An aspartate on one of the target's helices stands out in this site, offering a negative charge beside a stretch of greasy side chains. The target is a DUF507 domain-containing protein from Candidatus Moranbacteria, possibly a single domain of it, and the binder is a nanobody. Every structure and binding outcome here comes from computation, with nothing measured.

Target sequence: MKQADIKKSLLEELGLSGIPKEKQEQLVVKMTEVLLKRIFLETVNKLDEKNREEYAKMIENNPTPEELDEFLSSRINNYDEMINTIIENFKEEMKKKTENVN

Starting nanobody: QVQLVESGGGLVQTGDSLRLSCAASGRTSRAYAMGWFRQAPGKERELVAAIILLFGYPYYADFAKGRFTISRDNAKNMLYLRMSSLKPEDTAVYYCAAFGYGSVGLTPEDVSYWGQGTQVTVSS

Computed backbone of the complex, before any changes:
Amino acid sequence: MKQADIKKSLLEELGLSGIPKEKQEQLVVKMTEVLLKRIFLETVNKLDEKNREEYAKMIENNPTPEELDEFLSSRINNYDEMINTIIENFKEEMKKKTENVN
Amino acid sequence: QVQLVESGGGLVQTGDSLRLSCAASGRTSRAYAMGWFRQAPGKERELVAAIILLFGYPYYADFAKGRFTISRDNAKNMLYLRMSSLKPEDTAVYYCAAFGYGSVGLTPEDVSYWGQGTQVTVSS
Repeated sequence: MKQADIKKSLLEELGLSGIPKEKQEQLVVKMTEVLLKRIFLETVNKLDEKNREEYAKMIENNPTPEELDEFLSSRINNYDEMINTIIENFKEEMKKKTENVN
Repeated sequence: QVQLVESGGGLVQTGDSLRLSCAASGRTSRAYAMGWFRQAPGKERELVAAIILLFGYPYYADFAKGRFTISRDNAKNMLYLRMSSLKPEDTAVYYCAAFGYGSVGLTPEDVSYWGQGTQVTVSS
């Protein structure tokens, strides 16, 4: 049994790393878009009303990605844990959807 | 709060290989992608390669395809760029970059955290 490689990608975990490269790219793009949308929605859900108003004003002023990251991490308790939870739930959902291929 | 420190740059000859390393520390879970940019004197920073961390999926600029390989060691929080068949036009400062979840894309304007850069010089 090969020692576990902690660098396994989600495509490898799903058994999809052998499909054509064009299809792999299409899946990566689509899955990334879904993941980023879920993180955005949960971010808004975790901000209270006051912080949502500040967030909306910040967005209107074309913030840098660093400014966004610092705002969100300072206003959401356990922001990193929130992101990790969303990622793990996403992985499990994708694994469940692909288990019946064959 | 993500700190990126590049190493492995230097002076090499045309045709040589070189491996750049980027040590990431801090809250690295805030990145969906990491990558390498380069900047030659008088030019804009340009993407060399990036990897979408969750999928392990690499993207390469056209000039890098077939010559450069990006990889990640998750256990060590290291990002690598193996460069082979180096040419004088590869001379640049190479920057490690992390792309946070607040932006979509792989342009310099999408980068949340930059390293300080490492100089690569390729002589004739």

Numbering runs sequentially along each chain, without an antibody scheme. The aspartate is target D69, which meets binder R30 in CDR1 and Y113 in CDR3. The binder's CDR2 lies against target L10, V28 and their neighbours, while binder Y101 reaches target L36, I39 and I83. Each mutant is made from, and compared with, the best design so far, called the parent.

## S112T

In silico, S112T should raise affinity for the target. Serine at this CDR3 position touches only target P65, whereas threonine also reaches E66 and D69. It keeps the hydroxyl and adds a methyl group, which probably fills a little more space against the helix. This mutant becomes the parent.

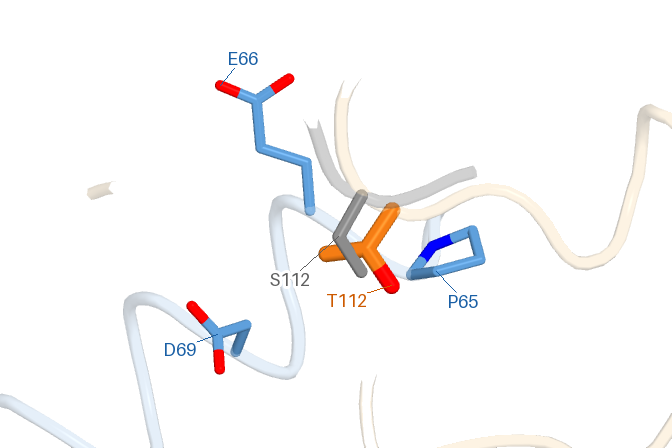
S112T beside target P65, E66 and D69, with the old side chain gray, the new one orange and target residues blue. These views use one predicted model apiece and draw its polar contacts as dashes; the text follows the consensus of the predictions, so the two can differ.

## R30I and T112S

The predicted outcome of R30I with T112S is a large loss of binding. The mutant cannot be placed reliably on the target. In the parent, binder R30 forms a salt bridge with target D69, hydrogen-bonds to S73 and rests against Y79 and D80. Isoleucine can supply neither the charge nor the hydrogen bond, but T112S also undoes the previous gain, so the blame cannot be assigned to R30I alone.

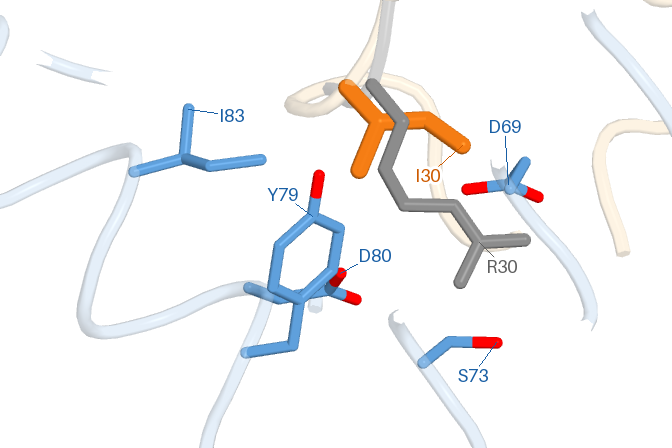
R30I with target D69, S73, Y79 and D80.

## Y57K

The computed binding call for Y57K is a large loss. Binder Y57, in CDR2, lies across target Q24, E25 and V28, and with lysine there no dependable pose emerges. A positive charge might look attractive near E25, but a flexible, charged chain may be a poor cover for the hydrophobic V28.

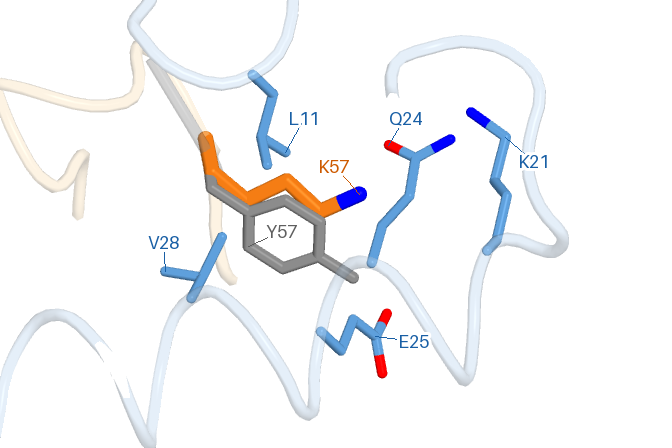
Y57K with target K21, Q24, E25 and V28.

## Y113H

In silico, Y113H should lower affinity for the target. Binder Y113 leans on target E66 and D69 and hydrogen-bonds to D69, which the shorter histidine only grazes. Binder R30 gains contact with target I83 but loses its bond to S73, and binder Y32 and T112 also give up contacts. Tyrosine's reach probably helps seat this edge of the interface.

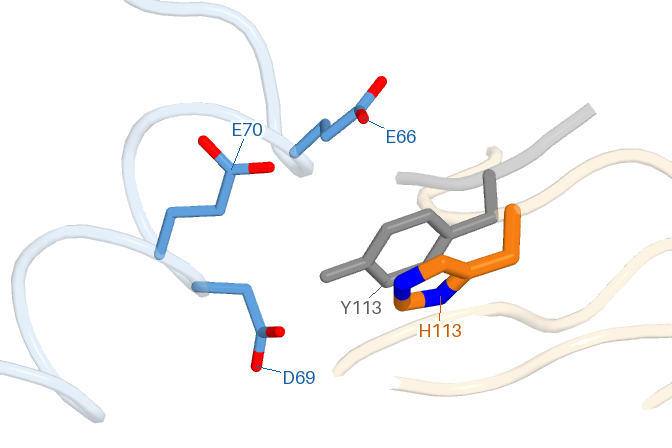
Y113H with target E66, D69 and E70.

## Y32F and Y57R

The expected outcome of Y32F with Y57R is a large loss of binding. No trustworthy complex is obtained, so there are no new contacts to read. Y32F removes just a hydroxyl from a ring lying on target T32 and L36, while Y57R again puts a long, positive side chain over target V28. The resemblance to Y57K makes arginine the likelier cause, though the pair does not prove it.

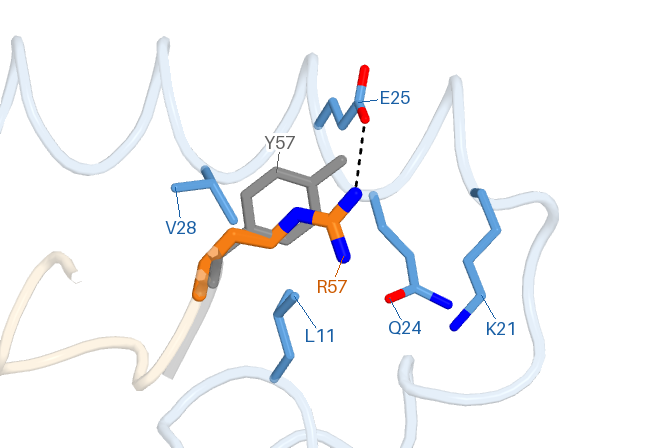
Y57R with target K21, Q24, E25 and V28.

## G102T

For G102T, the predicted binding call is a large gain. Glycine at this CDR3 position hardly reaches target L68. Threonine sits against L68 and D69 and hydrogen-bonds to the backbone of target P65. A small side chain with both a methyl and a hydroxyl seems well matched to a gap lined by a leucine and a backbone carbonyl. The parent now carries S112T and G102T.

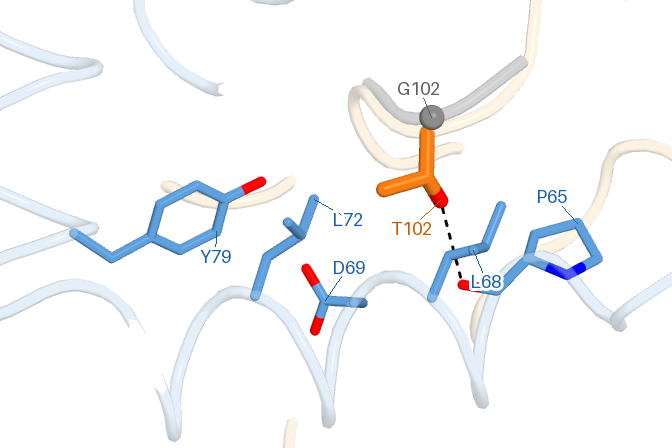
G102T with target P65, L68 and D69.

## T102D and S103M

In silico, T102D with S103M should sharply lower affinity. Binder D102 still touches target L68 and D69, but trades the bond to the P65 backbone for one to the D69 backbone and brings its negative charge close to that of D69. Binder M103 contacts only P65, as serine does. Charge repulsion is a plausible cause, although the methionine may contribute.

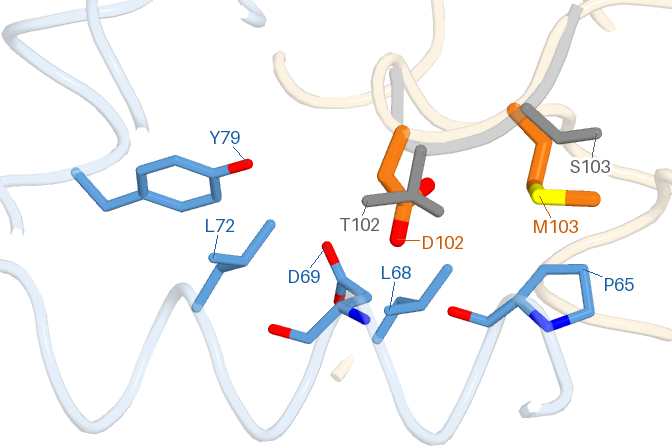
T102D and S103M with target P65, L68 and D69.

## R30Q and L54A

The modelled outcome of R30Q with L54A is a loss of binding. Glutamine gives up binder R30's salt bridges to target D69 and D80 and its bond to S73. In CDR2, L54 nestles among target L10, F90 and K91, whereas alanine touches I87 and bonds to K91 through the backbone.

The interface partly rearranges: binder R27 picks up D69, and binder F55 takes over L54's backbone hydrogen bond with L10. That may soften the damage, which cannot be divided between the mutations.

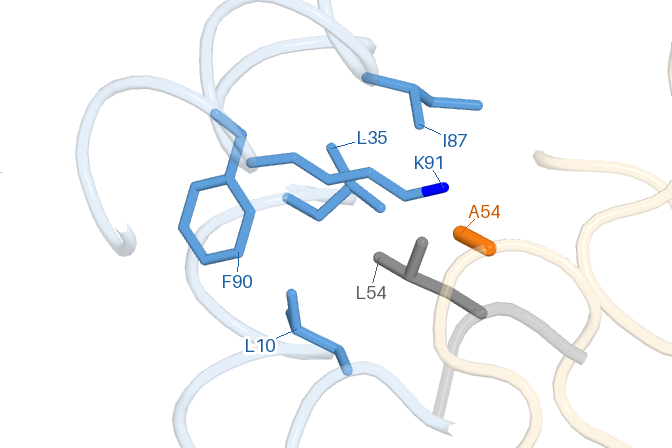
L54A with target L10, I87, F90 and K91.

## F55E

The computed call for F55E is a large loss of binding. Binder F55 sits in a hydrophobic patch formed by target L10, L11, V28 and M31. Glutamate hydrogen-bonds to S9 and the backbone of L10 and L11, but loses the nonpolar contacts with L10 and M31. Neighbouring binder L54 also loses its backbone bond with L10 and its contact with F90. The new hydrogen bonds apparently cannot pay for putting a charge where the ring fits.

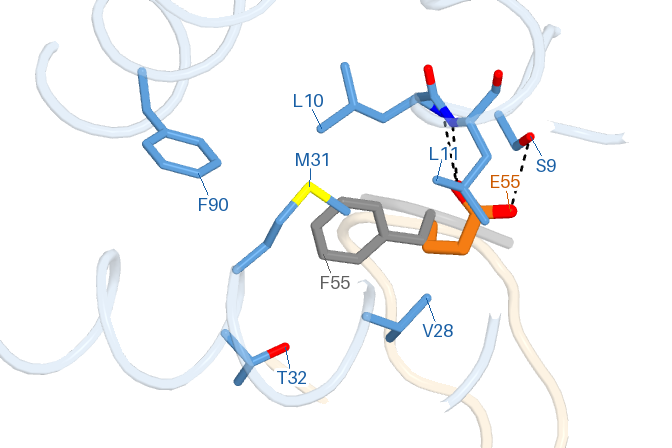
F55E with target S9, L10, L11, V28 and M31.

## Y57N and Y101L

In silico, Y57N with Y101L should greatly weaken binding. Asparagine keeps only target V28 among the partners of binder Y57. Leucine still touches target L36, I39 and I83, but nearby binder T102 and S103 lose contact with D69 and P65, respectively. A polar group over V28 and a smaller side chain anchoring CDR3 could each be responsible.

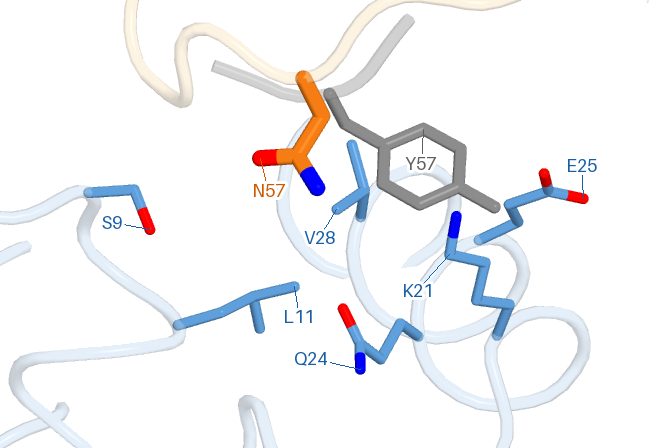
Y57N with target Q24, E25 and V28.

## V104N

The predicted outcome of V104N is no real change in binding. Binder V104 rests on target L36, which asparagine merely brushes. Giving up this contact at no clear cost suggests that the position bears little load. The parent keeps its valine.

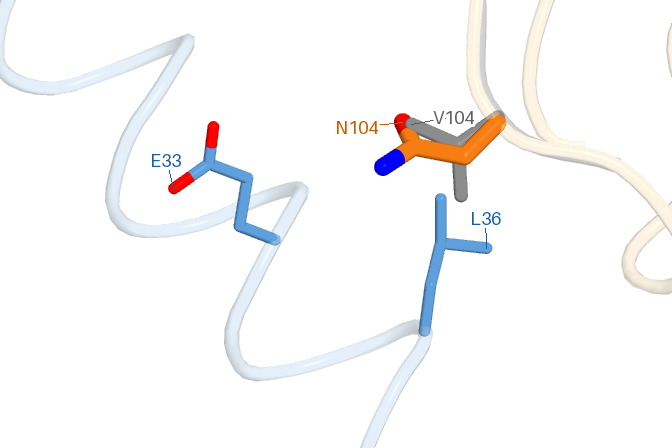
V104N with target E33 and L36.

## G56D and Y57V

The modelled binding call for G56D with Y57V is a gain. Binder residue 56 only skims target S9, whether glycine or aspartate. Valine at 57 lets go of target Q24 but keeps E25 and V28. Binder Y59 now hydrogen-bonds to the E25 backbone and touches V29, and Y101 reaches I87, though Y113 lies less snugly against D69.

A compact hydrophobic residue may cover V28 while letting the loop settle closer, which would also fit the poor showing of mutants with lysine, arginine or asparagine here. Neither mutation is tested alone, and both pass into the new parent.

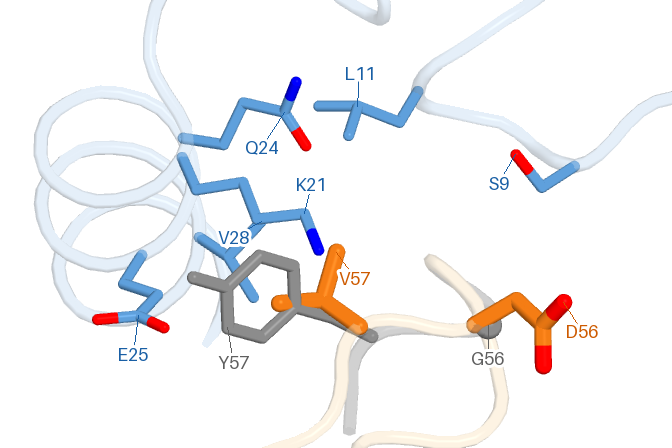
G56D and Y57V with target S9, Q24, E25 and V28.

## Y32W

In silico, Y32W should not appreciably alter affinity. Tryptophan covers the same target residues as tyrosine, T32 and L36, while binder Y101 slips away from I87. There seems to be room for the larger ring but no reward for it, and the parent keeps Y32.

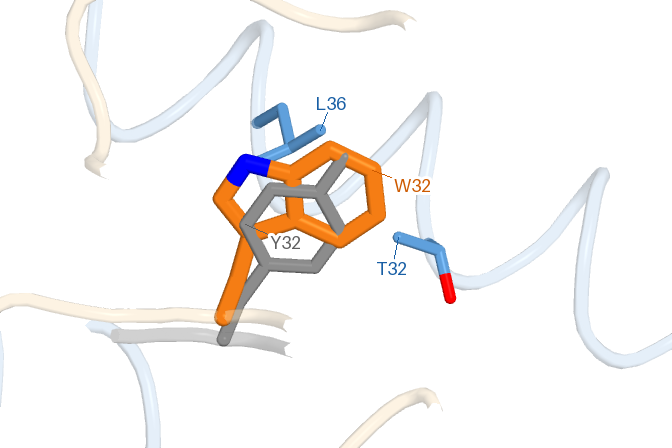
Y32W with target T32 and L36.

## D56N and Y101L

The expected outcome of D56N with Y101L is a large loss of binding. Binder N56 remains at the fringe of target S9. Leucine at 101 keeps target L36, I39 and I83 but no longer reaches I87, and binder T102 loses its bond to the P65 backbone. Both mutants containing Y101L fare badly and disturb T102, which suggests that the ring helps position CDR3. Still, each carries another mutation, and the charge at 56 could matter.

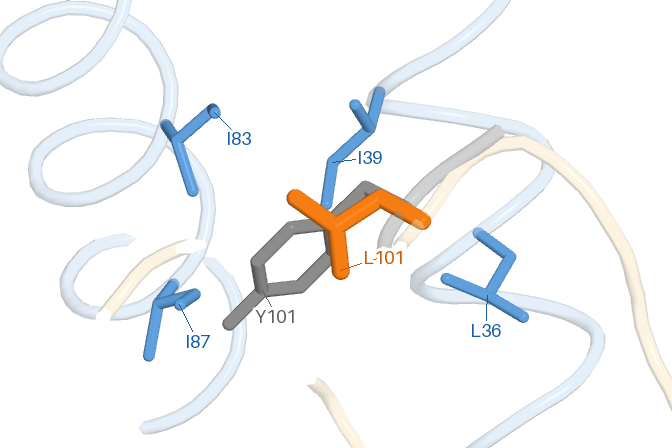
Y101L with target L36, I39, I83 and I87.

## D110F and Y113K

The predicted binding call for D110F with Y113K is a loss. Binder residue 110 has only a glancing contact with target P65 in either form. Lysine at 113 makes a salt bridge with target E66 but gives up tyrosine's bond to D69, and the bonds from binder T102 to P65 and from R30 to S73 also disappear. As with histidine, replacing Y113 seems to unsettle this edge, though D110F may share the blame.

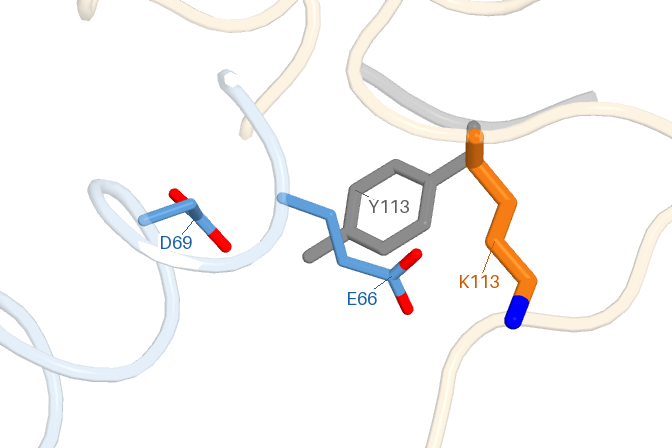
Y113K with target E66 and D69.

## V104I

In silico, V104I should leave affinity about where it is. Isoleucine lies against target L36 just as valine does, and its extra carbon finds no new partner. Together with V104N, this points to a tolerant position. The parent is unchanged.

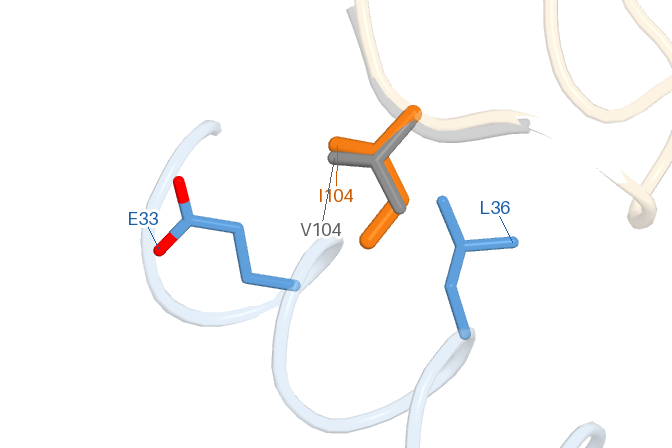
V104I with target E33 and L36.

## Y59R and S103L

The computed outcome of Y59R with S103L is a large loss of binding. Binder Y59 lies on target E25 and V29 and bonds to the E25 backbone. Arginine scarcely reaches V29 and forms no salt bridge with E25. Leucine at 103 touches only target P65, and binder T102 loses its bond to that residue. Either the lost ring or crowding beside T102 could explain the result.

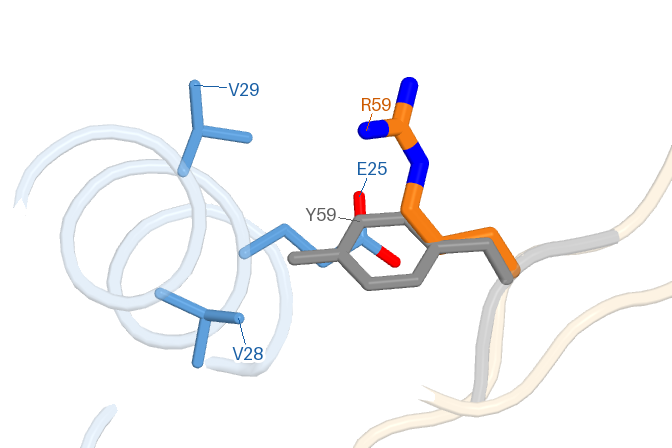
Y59R with target E25, V28 and V29.

## What this target wants

The best design carries G56D, Y57V, G102T and S112T, and is predicted to bind far better than the starting nanobody, with a confidently modelled interface.

Final nanobody: QVQLVESGGGLVQTGDSLRLSCAASGRTSRAYAMGWFRQAPGKERELVAAIILLFDVPYYADFAKGRFTISRDNAKNMLYLRMSSLKPEDTAVYYCAAFGYTSVGLTPEDVTYWGQGTQVTVSS

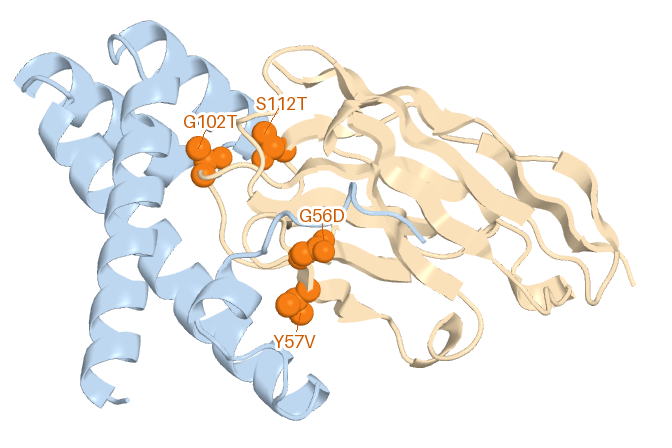
The final complex, with the target pale blue, the binder pale orange and side chains that differ from the start as orange spheres.

The predictions favor hydrophobic cover across the target's greasy surface. Binder L54 meets target L10, I87, F90 and K91, F55 meets L10, V28 and M31, and Y101 meets L36, I39, I83 and I87. Of these, F55 has the most direct support, since it is the one changed alone. Near target E25 and V28, the favored arrangement is valine at 57, accompanied by D56, with tyrosine at 59.

Around target D69, the predictions favor threonine at binder positions 102 and 112, each an isolated gain, and a tyrosine at 113 long enough to hydrogen-bond to the aspartate. Binder R27 and R30 supply positive charge to target D80, with R30 also bridging to D69. Position 104 tolerates polar and nonpolar residues, and 32 accepts a larger ring.

The changes to avoid, on these predictions, are a negative charge at 55, lysine at 57 and histidine at 113. Paired mutations also warn, less firmly, against aspartate at 102, bulk at 103, arginine at 57 or 59, and giving up R30 or Y101. An acidic neighbour on the target is not reason enough to trade a well-seated ring for a positive charge.